# Nanobody replacements against an Endozoicomonas tetratricopeptide repeat protein

Target, a tetratricopeptide repeat protein from Endozoicomonas: MKRLIPLLFAVLLTGCAGSGQIAYISPSILGGGSPYSDRSDAVGTLLDQAWNAMAEDELSRAGSALSRAMRISPTDPSVYYLMAQLRKEQGQYDQARELAGRALSLGPNHGLKRQLNAFLANLG

Starting nanobody, numbered sequentially along the chain: QVQLQESGGGLVQAGGSLRLSCAASGRTDIAKSVGWFRQAPGKEREFVAAINWSFGRKYDADSVKGRFAISRDNAKNTVYLQMNSLKPEDTAVYYCAASERRRIVTLEEEYAYWGQGTQVTVSS

In silico complex, binder last:
Amino acid sequence: MKRLIPLLFAVLLTGCAGSGQIAYISPSILGGGSPYSDRSDAVGTLLDQAWNAMAEDELSRAGSALSRAMRISPTDPSVYYLMAQLRKEQGQYDQARELAGRALSLGPNHGLKRQLNAFLANLG
Amino acid sequence: QVQLQESGGGLVQAGGSLRLSCAASGRTDIAKSVGWFRQAPGKEREFVAAINWSFGRKYDADSVKGRFAISRDNAKNTVYLQMNSLKPEDTAVYYCAASERRRIVTLEEEYAYWGQGTQVTVSS
């Protein structure tokens, strides 16, 4: 006499499939990494974290990292630039423009100044 | 809401190069990333490469890694696919697609906006 396969076996198979269906790419294998990845200071680490979080749709985490960076270095033009980028990604273009202007007033180096001017031009 | 127009397709000999362009218009503020997909005759459409507009994060499928390079020009609202060392197996209709996700995704279901496609033919 051949016995039927129990229904409990089919239930276990459905429980294992869920996590393997997400087609997101791990950030560790993506090209085009953070411009802050080679800074070793505490603020640089937070800027790197904020930049990576924004690239992954994690705007709340980016905000938390930038709030910490602002407390450590409230006059760093790079902090204001990345805050402006966050506001742009949130659709708050007037705030983004204001923060980029503040970054310019803090005396950024030539590279960051070019980035800020391009950022402002793309805001419209 | 987002319109995508591919160009740069054509006929090329094996070992040759082509550059595809994808010009975006309309609600480009919601198109957070752009991908290239391709469909050879009788085959399923497959992911080729994708790039994030704001942050430049990018990924190439293994089948094209080292031969194709994705890039973008934000001022022109245009994404490029540089295709080098072309093989007959690269013959397909190439589609530009846009996602509202900043994170790179490879499933075509994550791309809400599509171009009409451009034919690439690689002769031996």
């Amino acid at each position: 006499m051949k016995r039927l396969i129990p229904l409990l076996f089919a239930v276990l198979l459905t429980g294992c499939a869920g996590s393997g269906q997400i087609a997101y790419i791990s950030p560790s294998i993506l090209g085009g990494g953070s411009p802050y990845s080679d800074r070793s200071d505490a603020v640089g680490t937070l800027l790197d974290q904020a930049w990576n979080a924004m690239a992954e749709d994690e705007l709340s985490r980016a905000g938390s990292a930038l709030s910490r960076a602002m407390r450590i270095s409230p006059t760093d033009p790079s902090v204001y630039y990345l805050m402006a980028q966050l506001r742009k990604e949130q659709g708050q273009y007037d705030q983004a423009r204001e923060l980029a202007g503040r970054a310019l007033s803090l005396g950024p180096n030539h590279g960051l100044k070019r980035q800020l001017n391009a950022f402002l031009a793309n805001l419209g | 809401q987002v319109q995508l127009q591919e160009s740069g397709g054509g006929l090329v000999q094996a070992g040759g190069s082509l550059r595809l362009s994808c010009a975006a218009s309309g609600r480009t503020d919601i198109a957070k990333s752009v991908g290239w997909f391709r469909q050879a005759p009788g085959k399923e459409r497959e992911f080729v490469a994708a790039i994030n507009w704001s942050f430049g994060r990018k990924y190439d499928a293994d089948s094209v890694k080292g031969r194709f390079a994705i890039s973008r020009d934000n001022a022109k609202n245009t994404v490029y696919l540089q295709m080098n060392s072309l093989k007959p197996e690269d013959t397909a209709v190439y589609y530009c697609a846009a996602s509202e996700r900043r994170r790179i995704v490879t499933l075509e279901e994550e791309y809400a906006y599509w171009g009409q496609g451009t034919q690439v033919t690689v002769s031996s």

All structures and binding outcomes here are computed predictions, not measurements.

## Candidate 1

F to Y at position 55 and R to N at position 102 together give a better predicted binder, which becomes the incumbent.

In CDR2, Y55 keeps the ring packed against target W51, M54, A55 and E89, while its hydroxyl adds hydrogen bonds to Q85 and E89. In CDR3, N102 trades arginine's salt bridges with target D57 and E89 for hydrogen bonds, leaving target L59 and settling against A55. Neutral polar groups seem to suit this acidic patch, though neither replacement can be credited alone.

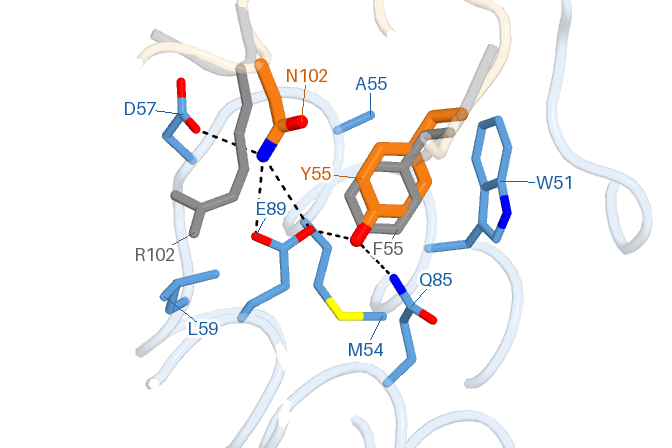
F to Y at position 55 and R to N at position 102, old side chains gray and new orange, with target residues including W51, D57, Q85 and E89 in blue. The close-ups each come from a single predicted structure, whose polar contacts are dashed; the text counts only contacts that most of the models share.

## Candidate 2

K to T at position 58 with V to Q at position 105 comes out ahead in the prediction, and both are carried forward.

T58 keeps the backbone hydrogen bond to target G31, and Q105 only grazes target A23. Elsewhere, binder R57 exchanges a hydrogen bond to the backbone of target G32 for one to P27, and binder T106 gains one to target I22. The replaced residues' own contacts do not explain the gain.

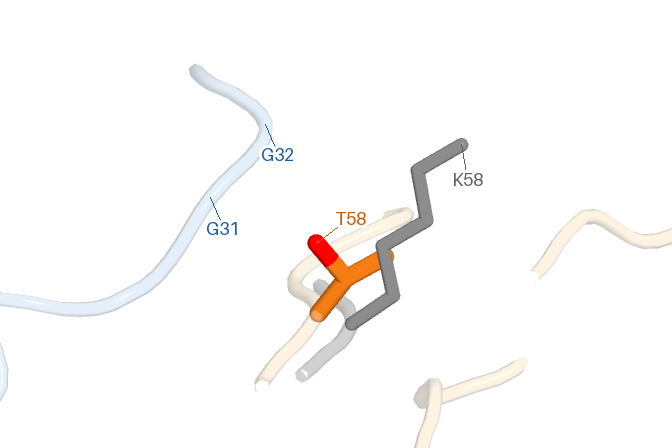
K to T at position 58, beside target G31 and G32.

## Candidate 3

T to Y at position 58 makes a better predicted binder and the new incumbent.

The backbone bond to target G31 persists, and the ring now lies against G31 and G32. Glycines leave their backbone exposed, so a flat aromatic side chain plausibly covers this loop better than a short threonine.

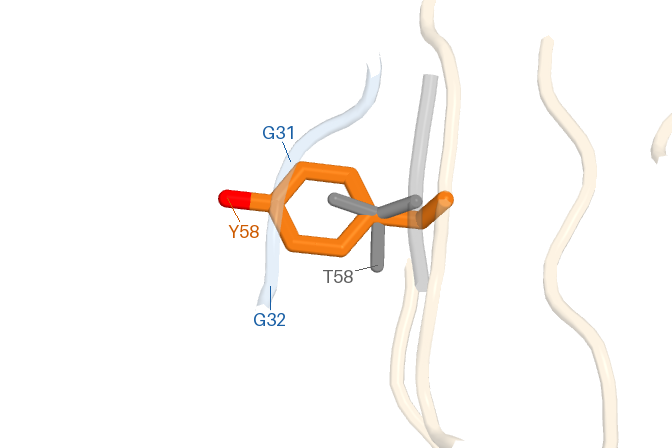
T to Y at position 58, with target G31 and G32.

## Candidate 4

L to P at position 107 leaves the prediction about level, so the incumbent stays.

Leucine rests against target A23, whereas proline only brushes I22 and A23. That packing appears to contribute little.

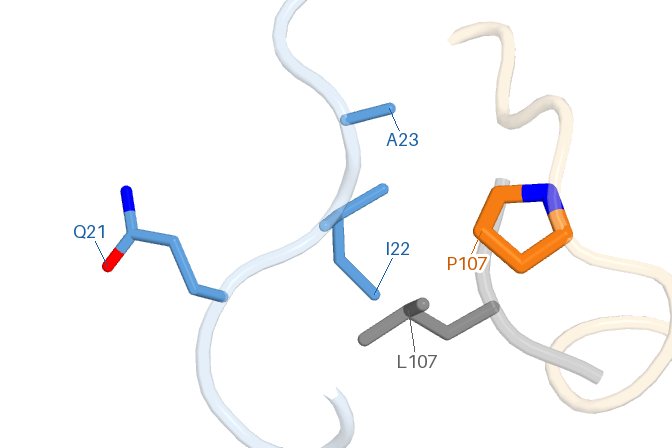
L to P at position 107, near target Q21, I22 and A23.

## Candidate 5

With Y to L at position 58 and T to R at position 106, the design falls behind the incumbent in the prediction.

L58 touches target I29 in place of G31 and G32, and the backbone bond is lost. R106 finds no stable partner where threonine packed against target I25. The binder shifts, and its R57 lets go of target P27, L30 and G31 while gaining a salt bridge to E56. Either replacement could have loosened the hold on this loop.

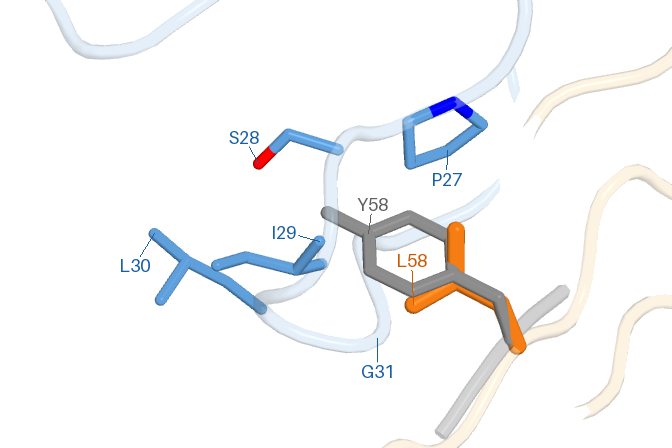
Y to L at position 58, near target I29, L30 and G31, with the old binder overlaid on the new pose.

## Candidate 6

L to Q at position 107 roughly ties with the incumbent in the prediction and is not kept.

Packing against target A23 gives way to a hydrogen bond with the backbone of target G20. Like proline, glutamine suggests that this position has some latitude.

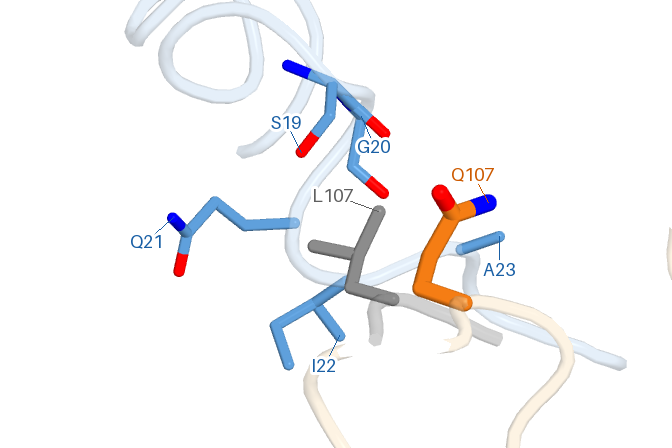
L to Q at position 107, alongside target S19 through A23.

## Candidate 7

N to V at position 52 plus L to S at position 107 yields a far poorer predicted binder.

No reliable binding arrangement emerges, so the new contacts cannot be read. In the incumbent, binder N52 only skims target A55, and L107 meets target A23. Since position 107 tolerates two other replacements, suspicion falls on V52, perhaps through the shape of CDR2, but the pair leaves this unresolved.

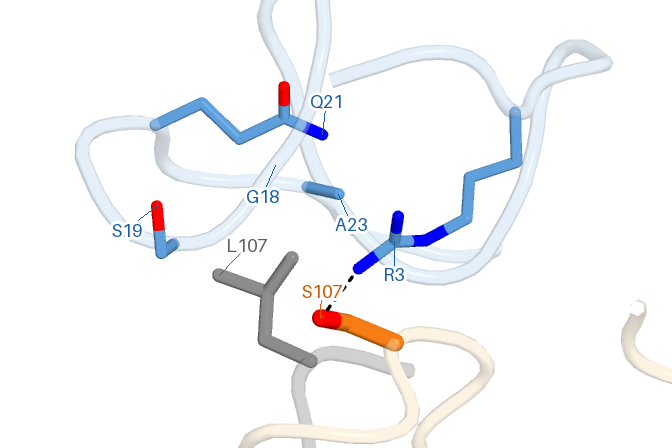
L to S at position 107, with target residues including S19, Q21 and A23.

## Candidate 8

Y to M at position 55, paired with E to T at position 108, comes out behind in the prediction.

Methionine still covers target W51, M54 and A55 but loses tyrosine's packing and hydrogen bonds with Q85 and E89. Binder position 108 has no lasting target contact in either form. The likelier cause is therefore M55, which serves only the nonpolar side of a mixed patch.

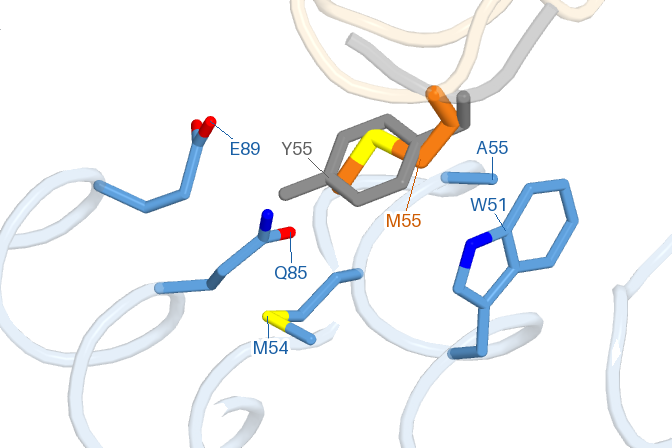
Y to M at position 55, among target W51, M54, A55, Q85 and E89.

## Candidate 9

D to L at position 29 and N to Y at position 102 produce a poorer predicted binder than the incumbent.

L29, in CDR1, gains packing against target Y93. Y102 keeps its backbone bond to target D57 and a hydrogen bond to E89, but loses asparagine's side-chain bond to D57. It also presses against target E89, while binder Y55 loses its packing there and on target Q85, suggesting that the two rings compete for room.

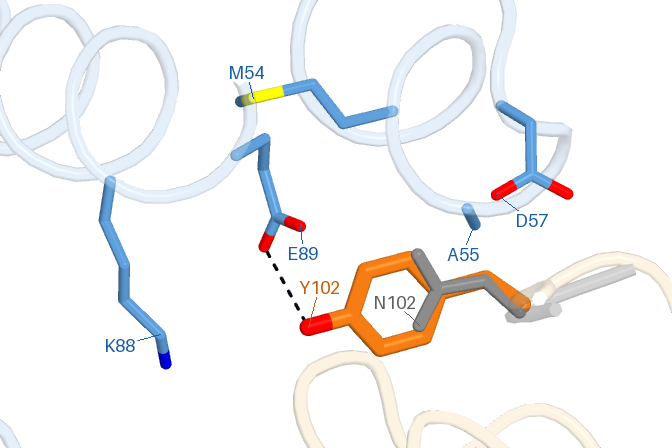
N to Y at position 102, with target A55, D57, K88 and E89.

## Candidate 10

The prediction puts N to R at position 102 with L to G at position 107 far behind.

R102 regains salt bridges to target D57 and E89 but lacks asparagine's packing on A55 and backbone bond to D57. Binder K32 loses its salt bridge to target E89, and binder R103 its backbone bond to target D57. G107 has no lasting contact. Arginine may disturb the polar network, and glycine may make CDR3 too flexible; their shares cannot be separated.

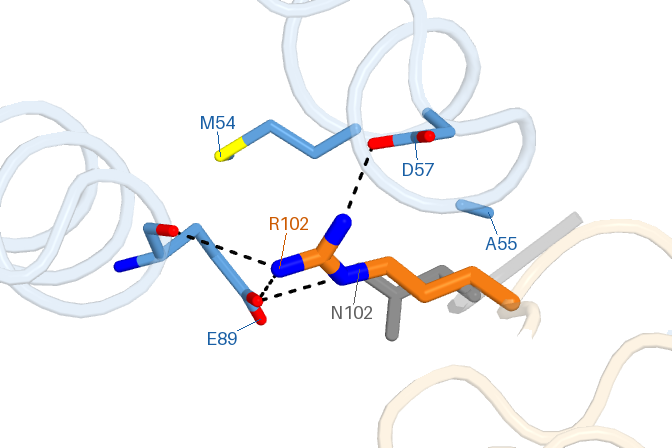
N to R at position 102, near target A55, D57 and E89.

## Candidate 11

Y to T at position 59 is a poorer predicted binder.

Tyrosine spans target I25, I29 and L30. Threonine leaves this hydrophobic cluster, touching target P27 and hydrogen-bonding to the backbone of S28. The pose moves, and binder R57 again loses target P27, L30 and G31. The large ring probably helps seat CDR2 on the loop.

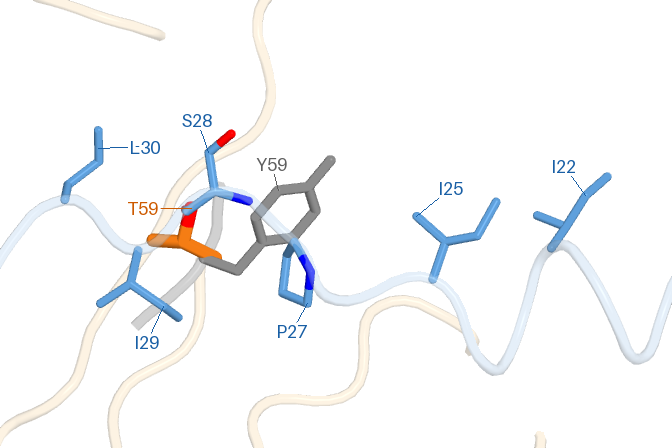
Y to T at position 59, with target I25, P27, S28, I29 and L30.

## Candidate 12

Combining Y to G at position 58 with R to N at position 101 leaves the design far behind in the prediction.

G58 has neither the ring packing nor the backbone bond to target G31. The binder shifts, with its R57 leaving target P27 and L30. Binder position 101 hardly reaches target D57 before or after, so the flexible glycine is the more likely cause.

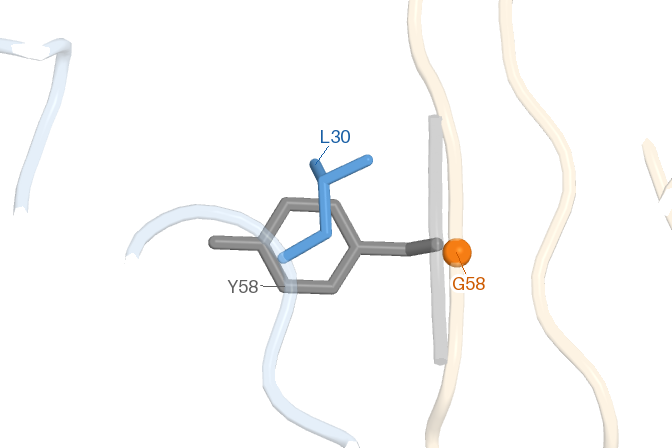
Y to G at position 58, near target L30, with the old binder superimposed on the new pose.

## Candidate 13

N to G at position 102 together with R to Y at position 103 makes a much poorer predicted binder.

G102 retains only its backbone bond to target D57. Y103 lies against target E56 and D57 but loses arginine's salt bridge to E56 and backbone bonds to A55 and D57. Binder Y55 also loses its hold on target Q85. Both replacements remove polar partners from the acidic patch, which probably accounts for the drop.

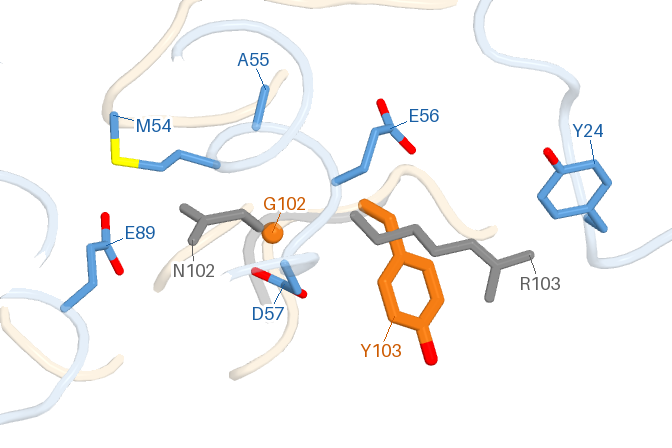
N to G at position 102 and R to Y at position 103, with target A55, E56, D57 and E89.

## Candidate 14

Y to K at position 58 with N to R at position 102 comes out far behind in the prediction.

The modelled placement is too uncertain to assign contacts. These reversions remove the ring that covers target G31 and G32 and the amide that links target D57 and E89. Both restored residues have defined contacts in the starting design, so the size of the drop is not readily explained.

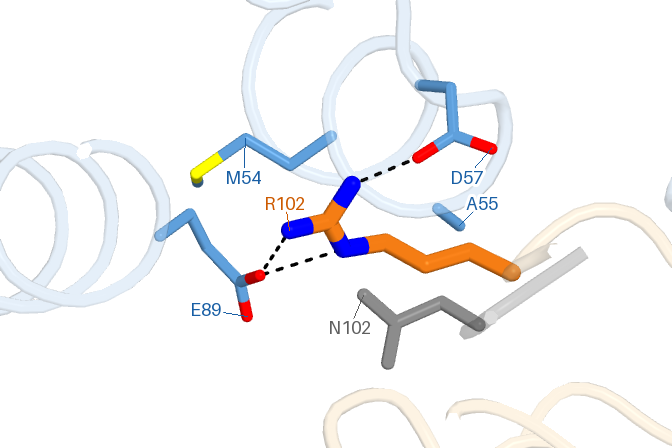
N to R at position 102, with target M54, A55, D57 and E89.

## Candidate 15

On its own, N to Y at position 102 gives a poorer predicted binder, and the incumbent stands.

As in candidate 9, the side-chain bond to target D57 disappears, and binder Y55 stops packing against target Q85 and E89. Y102 is thus enough to cause a setback without L29, probably because it is too bulky for this site.

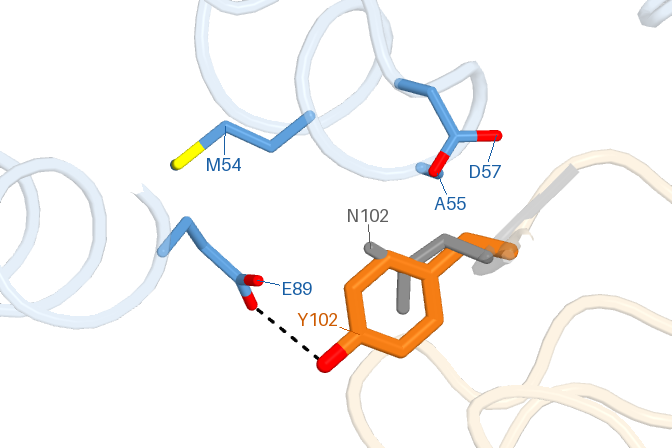
N to Y at position 102, beside target M54, A55, D57 and E89.

## What this target wants

The overall best is candidate 3, a far better predicted binder than the start, with a confidently modelled interface. It carries Y55, Y58, N102 and Q105.

Final sequence: QVQLQESGGGLVQAGGSLRLSCAASGRTDIAKSVGWFRQAPGKEREFVAAINWSYGRYYDADSVKGRFAISRDNAKNTVYLQMNSLKPEDTAVYYCAASERNRIQTLEEEYAYWGQGTQVTVSS

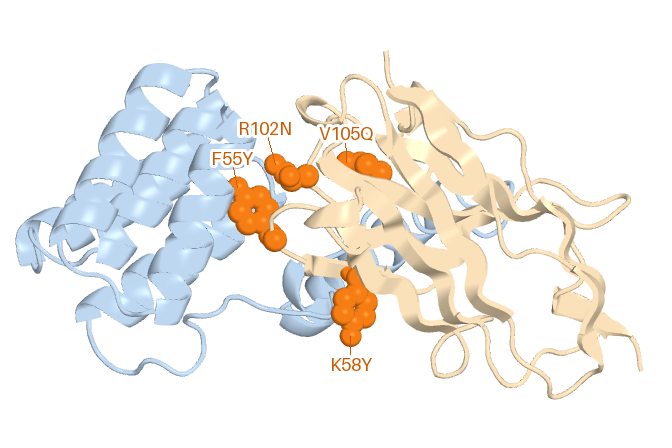
The whole final complex, target pale blue and binder pale orange, with side chains that differ from the start as orange spheres.

The predictions favor three tyrosines in the binder's CDR2. Y55 offers a ring to target W51, M54 and A55 and a hydroxyl to Q85 and E89. Y58 covers target G31 and G32, and Y59 spans target I25, I29 and L30. Binder R57 hydrogen-bonds to the backbone of that same loop, while binder I104 and T106 add packing against it.

At the target's acidic patch, they favor a compact polar residue at binder position 102, with asparagine linking target D57 and E89. Positive charge comes from binder R103 and K32, which pair with target E56 and E89 respectively. Binder position 107 accepts leucine, proline or glutamine, and Q105 has no demonstrated benefit of its own.

The predictions argue against a bulky ring at position 102 or shrinking Y59 to threonine. On the less direct evidence of paired replacements, they also discourage arginine or glycine at 102 and the loss of binder N52, Y55, Y58 or R103.